Mutating a minibinder against a Cellulomonas PLAT domain-containing protein

The target was a PLAT domain-containing protein from Cellulomonas.

Target sequence: MTLVVVLVAATSVGCSAHGPTEGSLAVGGGSEFTLCITPHVGEDRALGATYATNEGSSDITITSVELVDATGVEVGDAFAVLDDGSDDGYSVGAPVPPDPEDDAYSVPAWERRVDAEGAVIAPGETWQVIQVVKVTSAADAGFEALRIEYTEDRSTRVAQNTTRMEVEGRGAQCE

Starting binder sequence: MPAPHLLKLIQSIADDPTITVNEKNNIVEVYAYSKGYDQDYYARMKVTKEELEAIKKKFPDKIVN

The two are predicted to dock like this:
């Protein structure tokens, strides 16, 4: 019996288990989308928005929601709503929480919401993710994108849309 | 197939938007005002040709020339 054949050497350097930062969570908005909304200074509004689809085969858990390059705003809570086709979701720009008398369209989504951090997105599901924002400076408030950190297959991943948000004073033209 | 996220985002801005399409440059602009929210909505997006056709199919009565 020749021991030379039994090179079962565990010479495999352990997997550097750093997955790529990109994963299976697809965020929407299309390329070069710019949204401009009346600022409503001091009010909590649904200004950060995206749809997110789990295109993978494993559950995704959202761990954080962040605004990219935000100025002139305060960041509030973030929530998520399963998009199952039963309604139009939360209205972007609407007050948070919605007023049932004035904001009837957002009430169903508000009632179904979960906190975005810790939300589980099953394979094939699409969820609307809303970041509540309060404008503090009407002259130059805005942000460049919504960024979602999440766990997939025990790896930390990042998805970022390309949806730019501006708020301008009443009568000022968005660019 | 069109990008369903883009269609849903347009729909979430307002129920009755006014949409302007620039087919030469593949630019779509969306305007709306909500009296209940006192909210002006304006969105500008550069879209693929497939996305442009999907917008025209989903919102045929909202497009102005």
């Amino acid at each position: 019996m020749t021991l030379v054949v039994v090179l079962v050497a565990a010479t495999s350097v352990g997997c550097s288990a750093h997955g790529p930062t990109e994963g299976s969570l697809a965020v929407g908005g299309g390329s070069e989308f710019t949204l401009c909304i009346t600022p409503h200074v001091g009010e909590d509004r649904a200004l950060g928005a995206t749809y997110a689809t789990n295109e993978g085969s494993s559950d995704i858990t959202i761990t954080s929601v962040e605004l990219v390059d935000a100025t002139g705003v305060e960041v509030g809570d973030a929530f998520a709503v399963l998009d199952d086709g039963s309604d139009d979701g939360y209205s972007v720009g609407a007050p948070v929480p919605p007023d049932p008398e004035d904001d009837a369209y957002s009430v169903p989504a508000w009632e179904r919401r979960v906190d975005a951090e810790g939300a589980v997105i099953a394979p094939g599901e699409t969820w609307q993710v809303i970041q509540v924002v309060k404008v503090t400076s009407a002259a130059d408030a805005g942000f460049e994108a919504l960024r979602i950190e999440y766990t997939e297959d025990r790896s930390t991943r990042v998805a970022q849309n390309t949806t730019r948000m501006e708020v301008e004073g009443r009568g000022a033209q968005c660019e | 197939m069109p990008a369903p996220h883009l269609l849903k985002l347009i729909q979430s801005i307002a129920d009755d938007p006014t949409i302007t399409v620039n087919e030469k440059n593949n630019i779509v602009e969306v305007y709306a005002y909500s009296k209940g929210y006192d909210q002006d909505y304006y969105a500008r997006m550069k879209v693929t040709k497939e996305e442009l056709e999907a917008i025209k199919k989903k919102f045929p009565d909202k497009i102005v020339n």

Every structure here was computed rather than measured, so please take each effect on binding as a prediction.

We begin with two binder mutations, glutamine 11 to methionine and tyrosine 42 to aspartate. Gln11 had no steady partner, while Tyr42 lay against the target's Cys36 and Cys174. This mutant was predicted to perform on par with the starting design, which remained our template, the best design so far. Met11 only grazed the target. Asp42 gave up the ring's contacts but kept a backbone hydrogen bond to Cys36, suggesting that the main chain mattered more here.

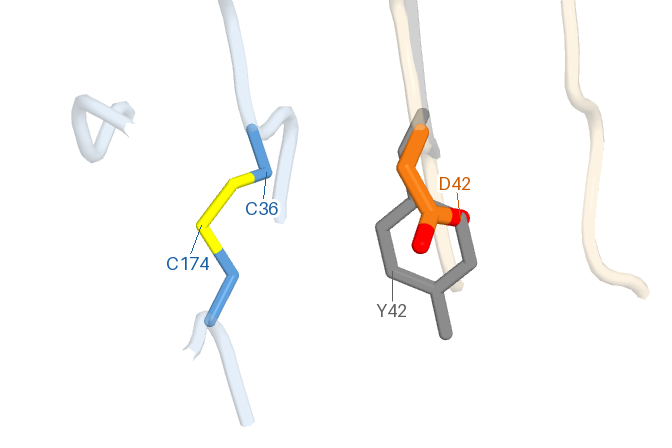
Tyrosine 42 to aspartate beside target Cys36 and Cys174, with the old side chain gray, the new one orange and target residues blue. Only one of the repeated predictions is pictured each time, with dashes for its possible hydrogen bonds; a bond that most other predictions lack is treated as absent in the text.

Next came leucine 9 to glutamine, aspartate 40 to asparagine and tyrosine 42 to histidine. On the target, Leu9 touched Phe33, Asp40 bonded to Thr38, and Tyr42 met the two cysteines. With these in place, the binder appeared in the model to outbind the template, and so replaced it. Asn40 and His42 preserved the backbone bonds. Gln9 stayed against Phe33 and added a hydrogen bond to target Thr163, something leucine's side chain cannot do. That may have helped, though the mutations arrived together.

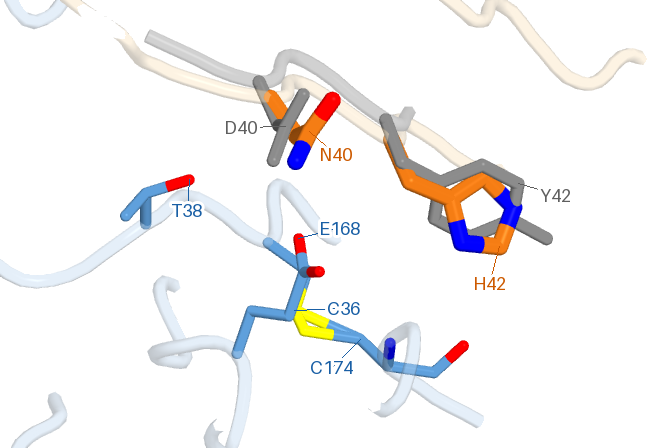
Tyrosine 42 to histidine and aspartate 40 to asparagine, with target Cys36, Thr38, Glu168 and Cys174.

Then we had serine 12 to threonine, glutamine 39 to methionine and arginine 44 to serine. Ser12 and Arg44 made backbone bonds to target Val92 and Thr34, and Gln39 bonded to target Arg45 and Gly93. My read on this prediction was a probable loss in affinity. The binder shifted, and its His5 let go of target Ala52 and Thr53. Ser44 kept its bond and Met39 found target Ile37, but Thr12 lost the bond to Val92. Perhaps threonine's extra methyl fitted poorly in that close approach.

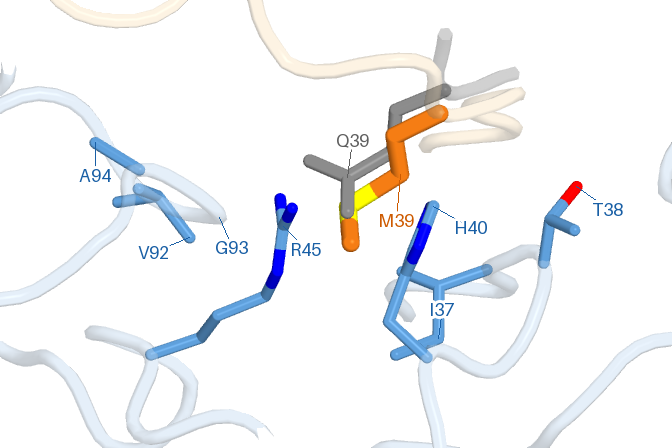
Glutamine 39 to methionine, with target Ile37, Thr38, Arg45 and Gly93.

Staying with the first helix, take glutamine 9 to asparagine and isoleucine 13 to valine. Gln9 reached target Phe33 and Thr163, and Ile13 brushed Phe33 and Leu35. This pair is worth a look because it impaired predicted binding. Asn9 lost both partners, and Val13 had no steady contact. Each mutation kept the chemistry but removed a carbon, so reach was the likely problem.

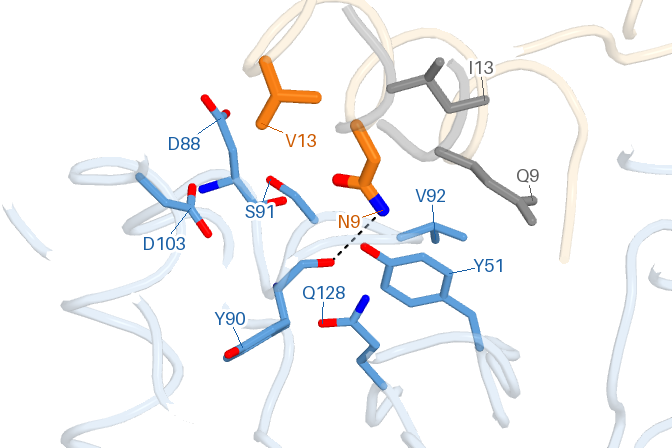
Glutamine 9 to asparagine and isoleucine 13 to valine near target Tyr51, Ser91 and Val92, with the old binder laid onto the new pose.

Over on the binder's third strand came tyrosine 41 to asparagine and methionine 45 to tyrosine. Tyr41 rested on target Ile37 and bonded to the backbone of Val92, while Met45 touched target Phe33. Against the target, the mutant was computed to perform worse than the template. Asn41 made only glancing contacts, probably being too short and polar to replace the ring. Tyr45 still met Phe33, but binder Leu6 lost that contact and Gln9 lost its hydrogen bond, which could reflect crowding.

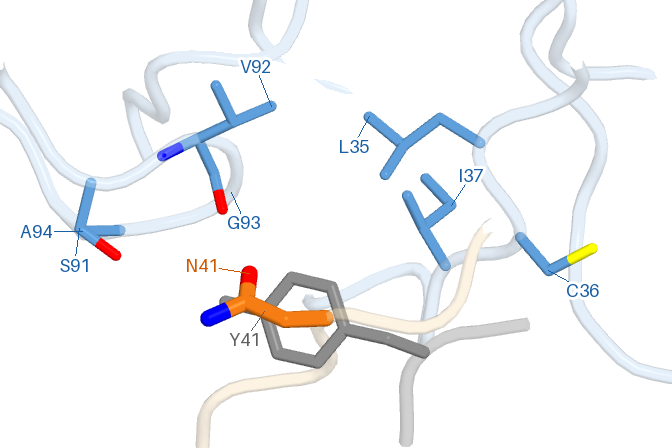
Tyrosine 41 to asparagine, with target Leu35, Ile37, Val92 and Gly93.

Glutamine 11 to methionine then returned, alongside asparagine 40 to glycine. Gln11 still had no steady partner, and Asn40 held target Thr38 through backbone bonds. With both in place, the binder appeared to match the template's predicted binding, so the template stayed. Met11 found no firm contact, and Gly40 kept the bonds with no side chain at all. Apparently position 40 contributed mainly its backbone.

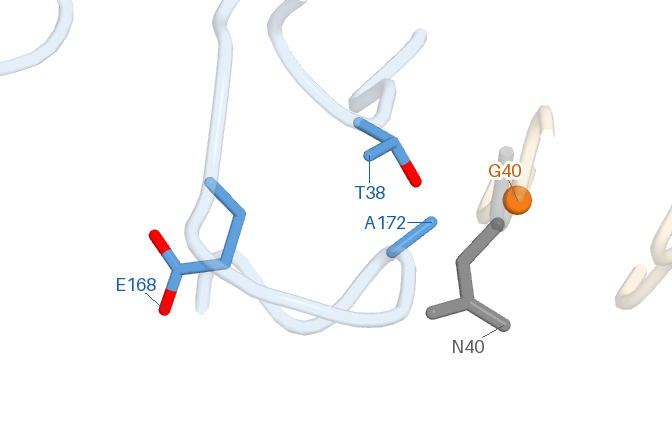
Asparagine 40 to glycine, with target Thr38, Glu168 and Ala172.

Now consider methionine 1 to glutamine, glutamine 39 to leucine and valine 47 to methionine. Met1 had no steady contact, Val47 skimmed target Ser31, and Gln39 engaged target Thr38, Arg45 and Gly93. Here my read was a large loss in predicted affinity. The model could not place the binder reliably, so there were no new contacts to interpret. Position 39 is a natural suspect, being the most engaged, but I cannot single it out.

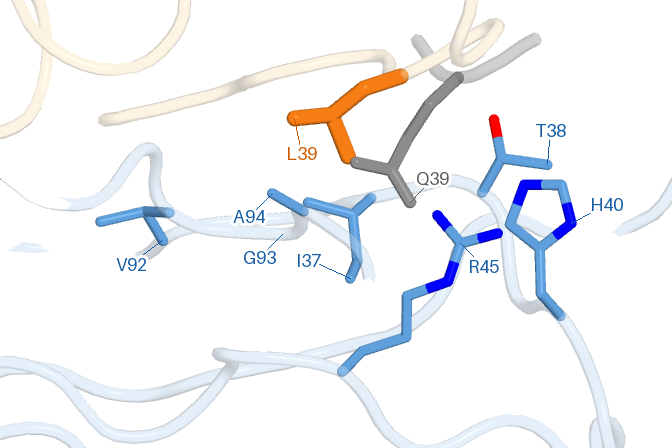
Glutamine 39 to leucine laid onto the earlier design's pose, with target Ile37, Thr38, Arg45 and Gly93.

The following mutant combined tyrosine 37 to leucine with arginine 44 to histidine. Tyr37, in a binder loop, lay against target Ala94, Pro95 and Asp103 and bonded to Asp103 and His40. Arg44 paired its backbone with target Thr34. This one deserves a look because it improved predicted binding, and it became the template. Leu37 kept touching Ala94 and Asp103, and its backbone bond moved from His40 to target Arg45. His44 preserved the pairing. A smaller side chain may have let the loop settle, though the contacts do not clearly explain the gain.

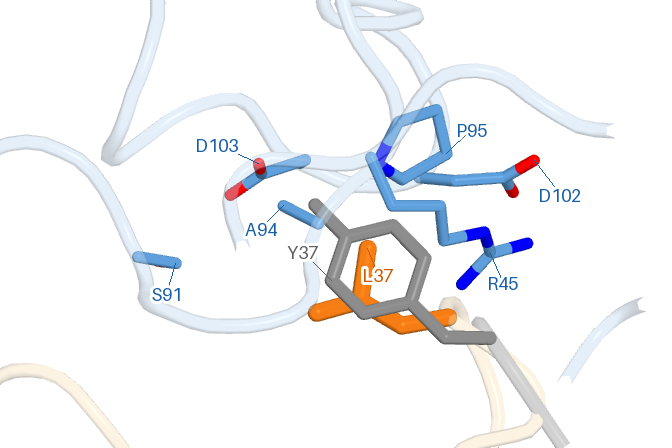
Tyrosine 37 to leucine, with target Arg45, Ala94, Pro95 and Asp103.

From there we went to histidine 5 to methionine and glutamine 39 to methionine. His5 touched target Tyr51 and Ala52 and bonded to Thr53, while Gln39 bonded to target Thr38 and His40. The mutant was predicted to perform better than the template and was carried forward. Met5 spread across Ala26, Gly28, Gly29, Tyr51, Ala52 and Thr53 of the target, and Met39 lay along its Ile37, Thr38, His40 and Gly93. Both traded hydrogen bonds for broader packing, which plausibly suits a flexible, nonpolar chain. Notice that Met39 had also appeared in a losing mutant, so its companions mattered.

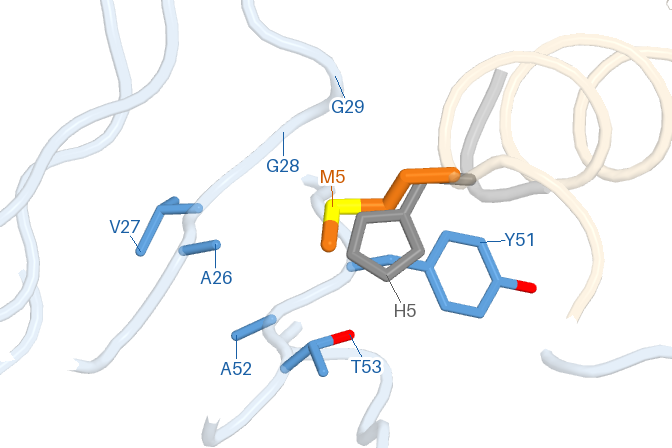
Histidine 5 to methionine, with target Ala26, Gly28, Gly29, Tyr51, Ala52 and Thr53.

Next were proline 2 to alanine, isoleucine 13 to valine and asparagine 25 to aspartate. Only Ile13 had steady partners, now firmly target Phe33 and Leu35. With these mutations, the modelled binder appeared to underperform the template. The pose shifted, and although Ala2 met target Gly28, Val13 left both partners and binder Met5 lost part of its patch. Asp25 had no steady contact. Either helix mutation might have unseated the helix.

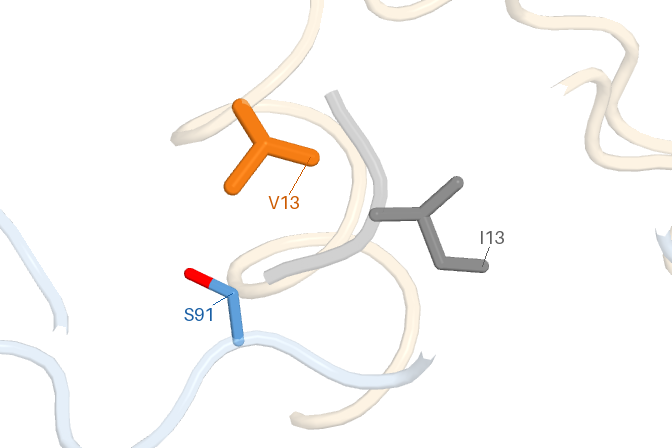
Isoleucine 13 to valine near target Ser91, with the old binder laid onto the new pose.

Isoleucine 13 to valine was also paired with asparagine 26 to leucine. Ile13 again started on target Phe33 and Leu35, and Asn26 had no steady partner. My read was, probably, a loss in predicted affinity. Leu26 made no steady contact, Val13 lost its hydrophobic partners, and binder Met5 again slipped from target Ala26, Gly28 and Ala52. Valine never appeared alone, but the recurring pattern suggests it was too short to anchor the helix.

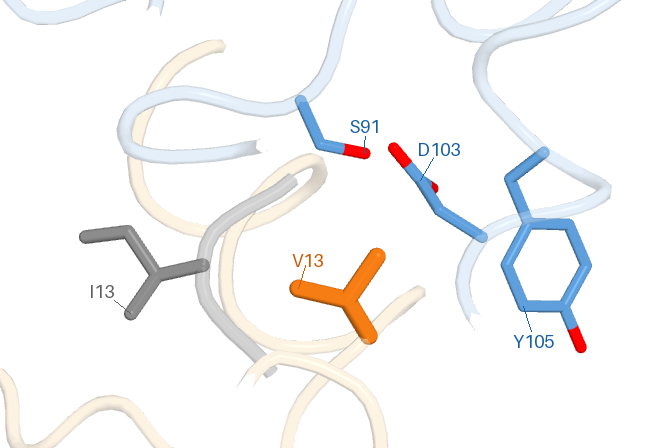
Isoleucine 13 to valine near target Ser91, Asp103 and Tyr105, with the old binder laid onto the new pose.

Then came glutamine 9 to methionine and leucine 37 to phenylalanine. Gln9 touched target Phe33 and bonded to Gly29 and Thr163, while Leu37 sat against target Ala94 and Asp103. These merit a look because they weakened predicted binding. Phe37 added contacts with target Ser91 and Pro95, but Met9 moved to target Val92 without those hydrogen bonds, and binder Met5 lost ground. I would infer that position 9 needed a polar tip as well as length.

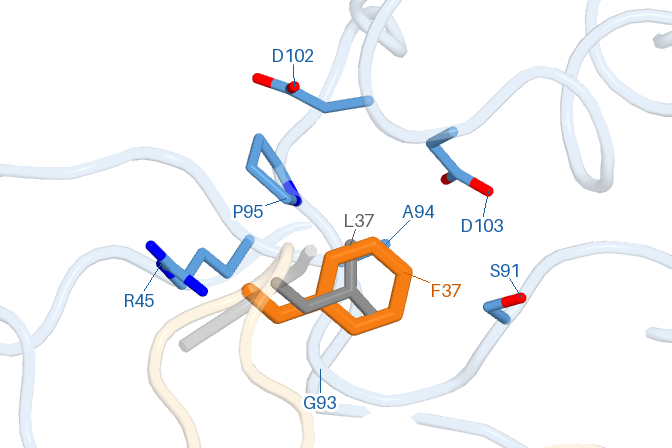
Leucine 37 to phenylalanine, with target Arg45, Ser91, Ala94, Pro95 and Asp103.

Back on the strand, we had aspartate 38 to tyrosine and tyrosine 41 to valine. Asp38 lay against target His40, and Tyr41 spanned target Leu35, Ile37 and Val92. This mutant was predicted to perform far worse than the template. Tyr38 retained only a backbone bond to His40. Val41 touched just Leu35, losing Ile37 and the hydrogen bond to Val92. As with asparagine earlier, a small residue seemed unable to do tyrosine's job, though position 38 may share the blame.

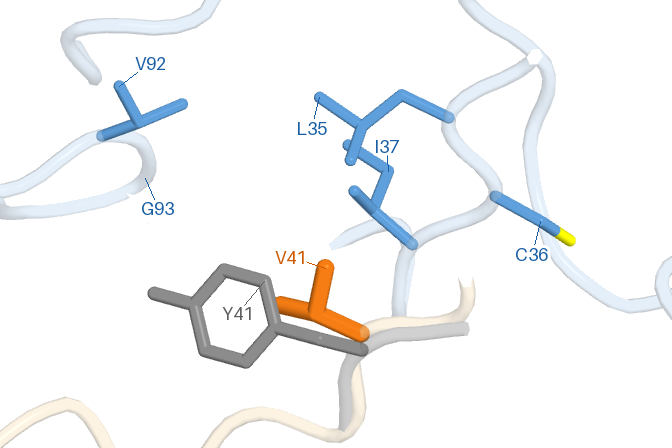
Tyrosine 41 to valine, with target Leu35, Ile37 and Val92.

Another mutant carried methionine 1 to aspartate and methionine 45 to leucine. Met1 had no steady partner, and Met45 touched target Phe33. With this pair, the binder appeared in the prediction to outbind the template, and it took over that role. Asp1 made no steady contact, Leu45 stayed on Phe33, and binder Leu6 gained target Ser31, while Gln9 lost its bond to Gly29. The contacts leave the gain largely unexplained, although the less flexible leucine may have fitted the ring more snugly.

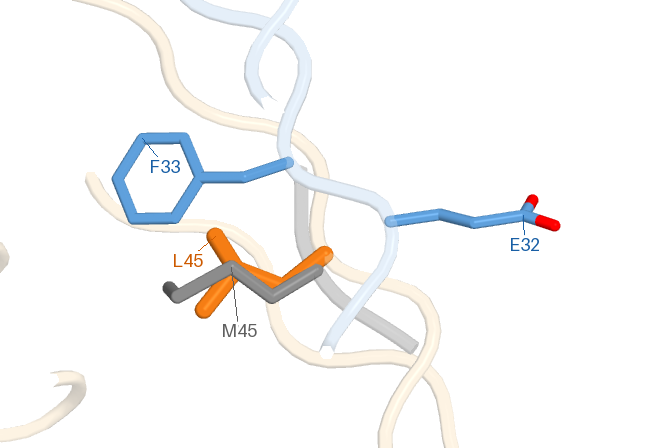
Methionine 45 to leucine, with target Glu32 and Phe33.

Now take isoleucine 13 to leucine, aspartate 38 to glutamate and methionine 39 to histidine. On the target, Ile13 touched Phe33 and Leu35, Asp38 bonded to His40, and Met39 stretched from Ile37 to Gly93. My read here was a large drop in predicted affinity. Leu13 exchanged Leu35 for target Val92, Glu38 lost the backbone bond, and His39 touched only His40. Binder Asn40 also lost its bonds to target Thr38, so this end of the strand pairing had probably come apart.

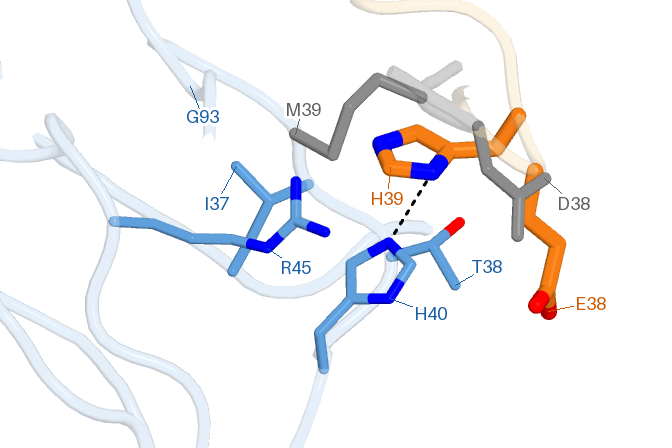
Methionine 39 to histidine and aspartate 38 to glutamate, with target Ile37, Thr38, His40 and Gly93.

We also saw leucine 37 to valine with histidine 44 to lysine. Leu37 engaged target Arg45, Ala94 and Asp103, and His44 paired with target Thr34. The combination is worth a look because it reduced predicted binding. Both new residues kept those contacts, and Val37 added target Pro95, yet distant binder Met5 lost target Ala52 and Thr53. Nothing local accounts for that.

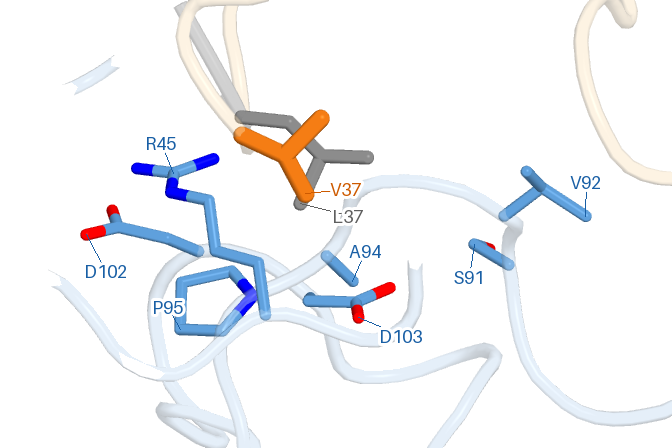
Leucine 37 to valine, with target Arg45, Ala94, Pro95 and Asp103.

The best design overall was therefore the mutant that introduced Asp1 and Leu45. It also carried Met5, Gln9, Leu37, Met39, Asn40, His42 and His44, and was predicted to bind far better than the start, with a confidently modelled interface.

Final binder sequence: DPAPMLLKQIQSIADDPTITVNEKNNIVEVYAYSKGLDMNYHAHLKVTKEELEAIKKKFPDKIVN

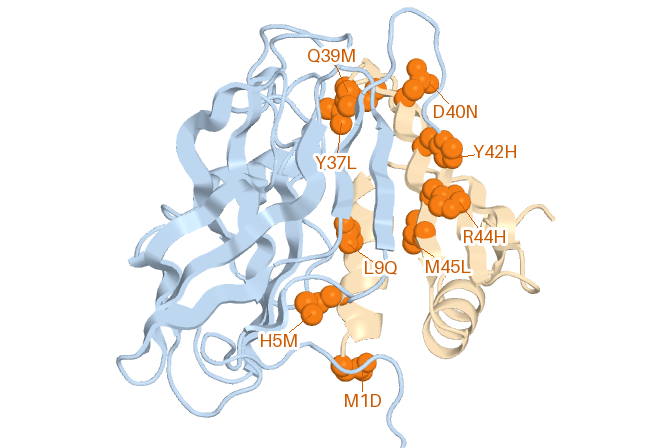
The final complex, with the target pale blue, the binder pale orange and side chains that differ from the start as orange spheres.

So what does this target want? The predictions favor a binder strand paired with target Glu32, Thr34, Cys36 and Thr38 through positions 46, 44, 42 and 40, where backbone bonds survived varied side chains. Along that strand they favor Asp38 by target His40, a flexible methionine at 39, a tyrosine at 41 long enough to bond to target Val92, and Ala43 and Leu45 against target Phe33. Leucine suited the loop at 37.

On the helix, they favor methionine at 5 across the patch around target Tyr51, Leu6 on Phe33, Lys8 in a salt bridge with Asp83, glutamine at 9 reaching Thr163, a small serine at 12 by Val92, and isoleucine at 13 on Phe33 and Leu35. They argue against shortening binder positions 9, 13 or 41, removing the polar tip at 9, enlarging 38, or putting leucine or histidine at 39. Those mutations always came with others, so each preference remains an inference.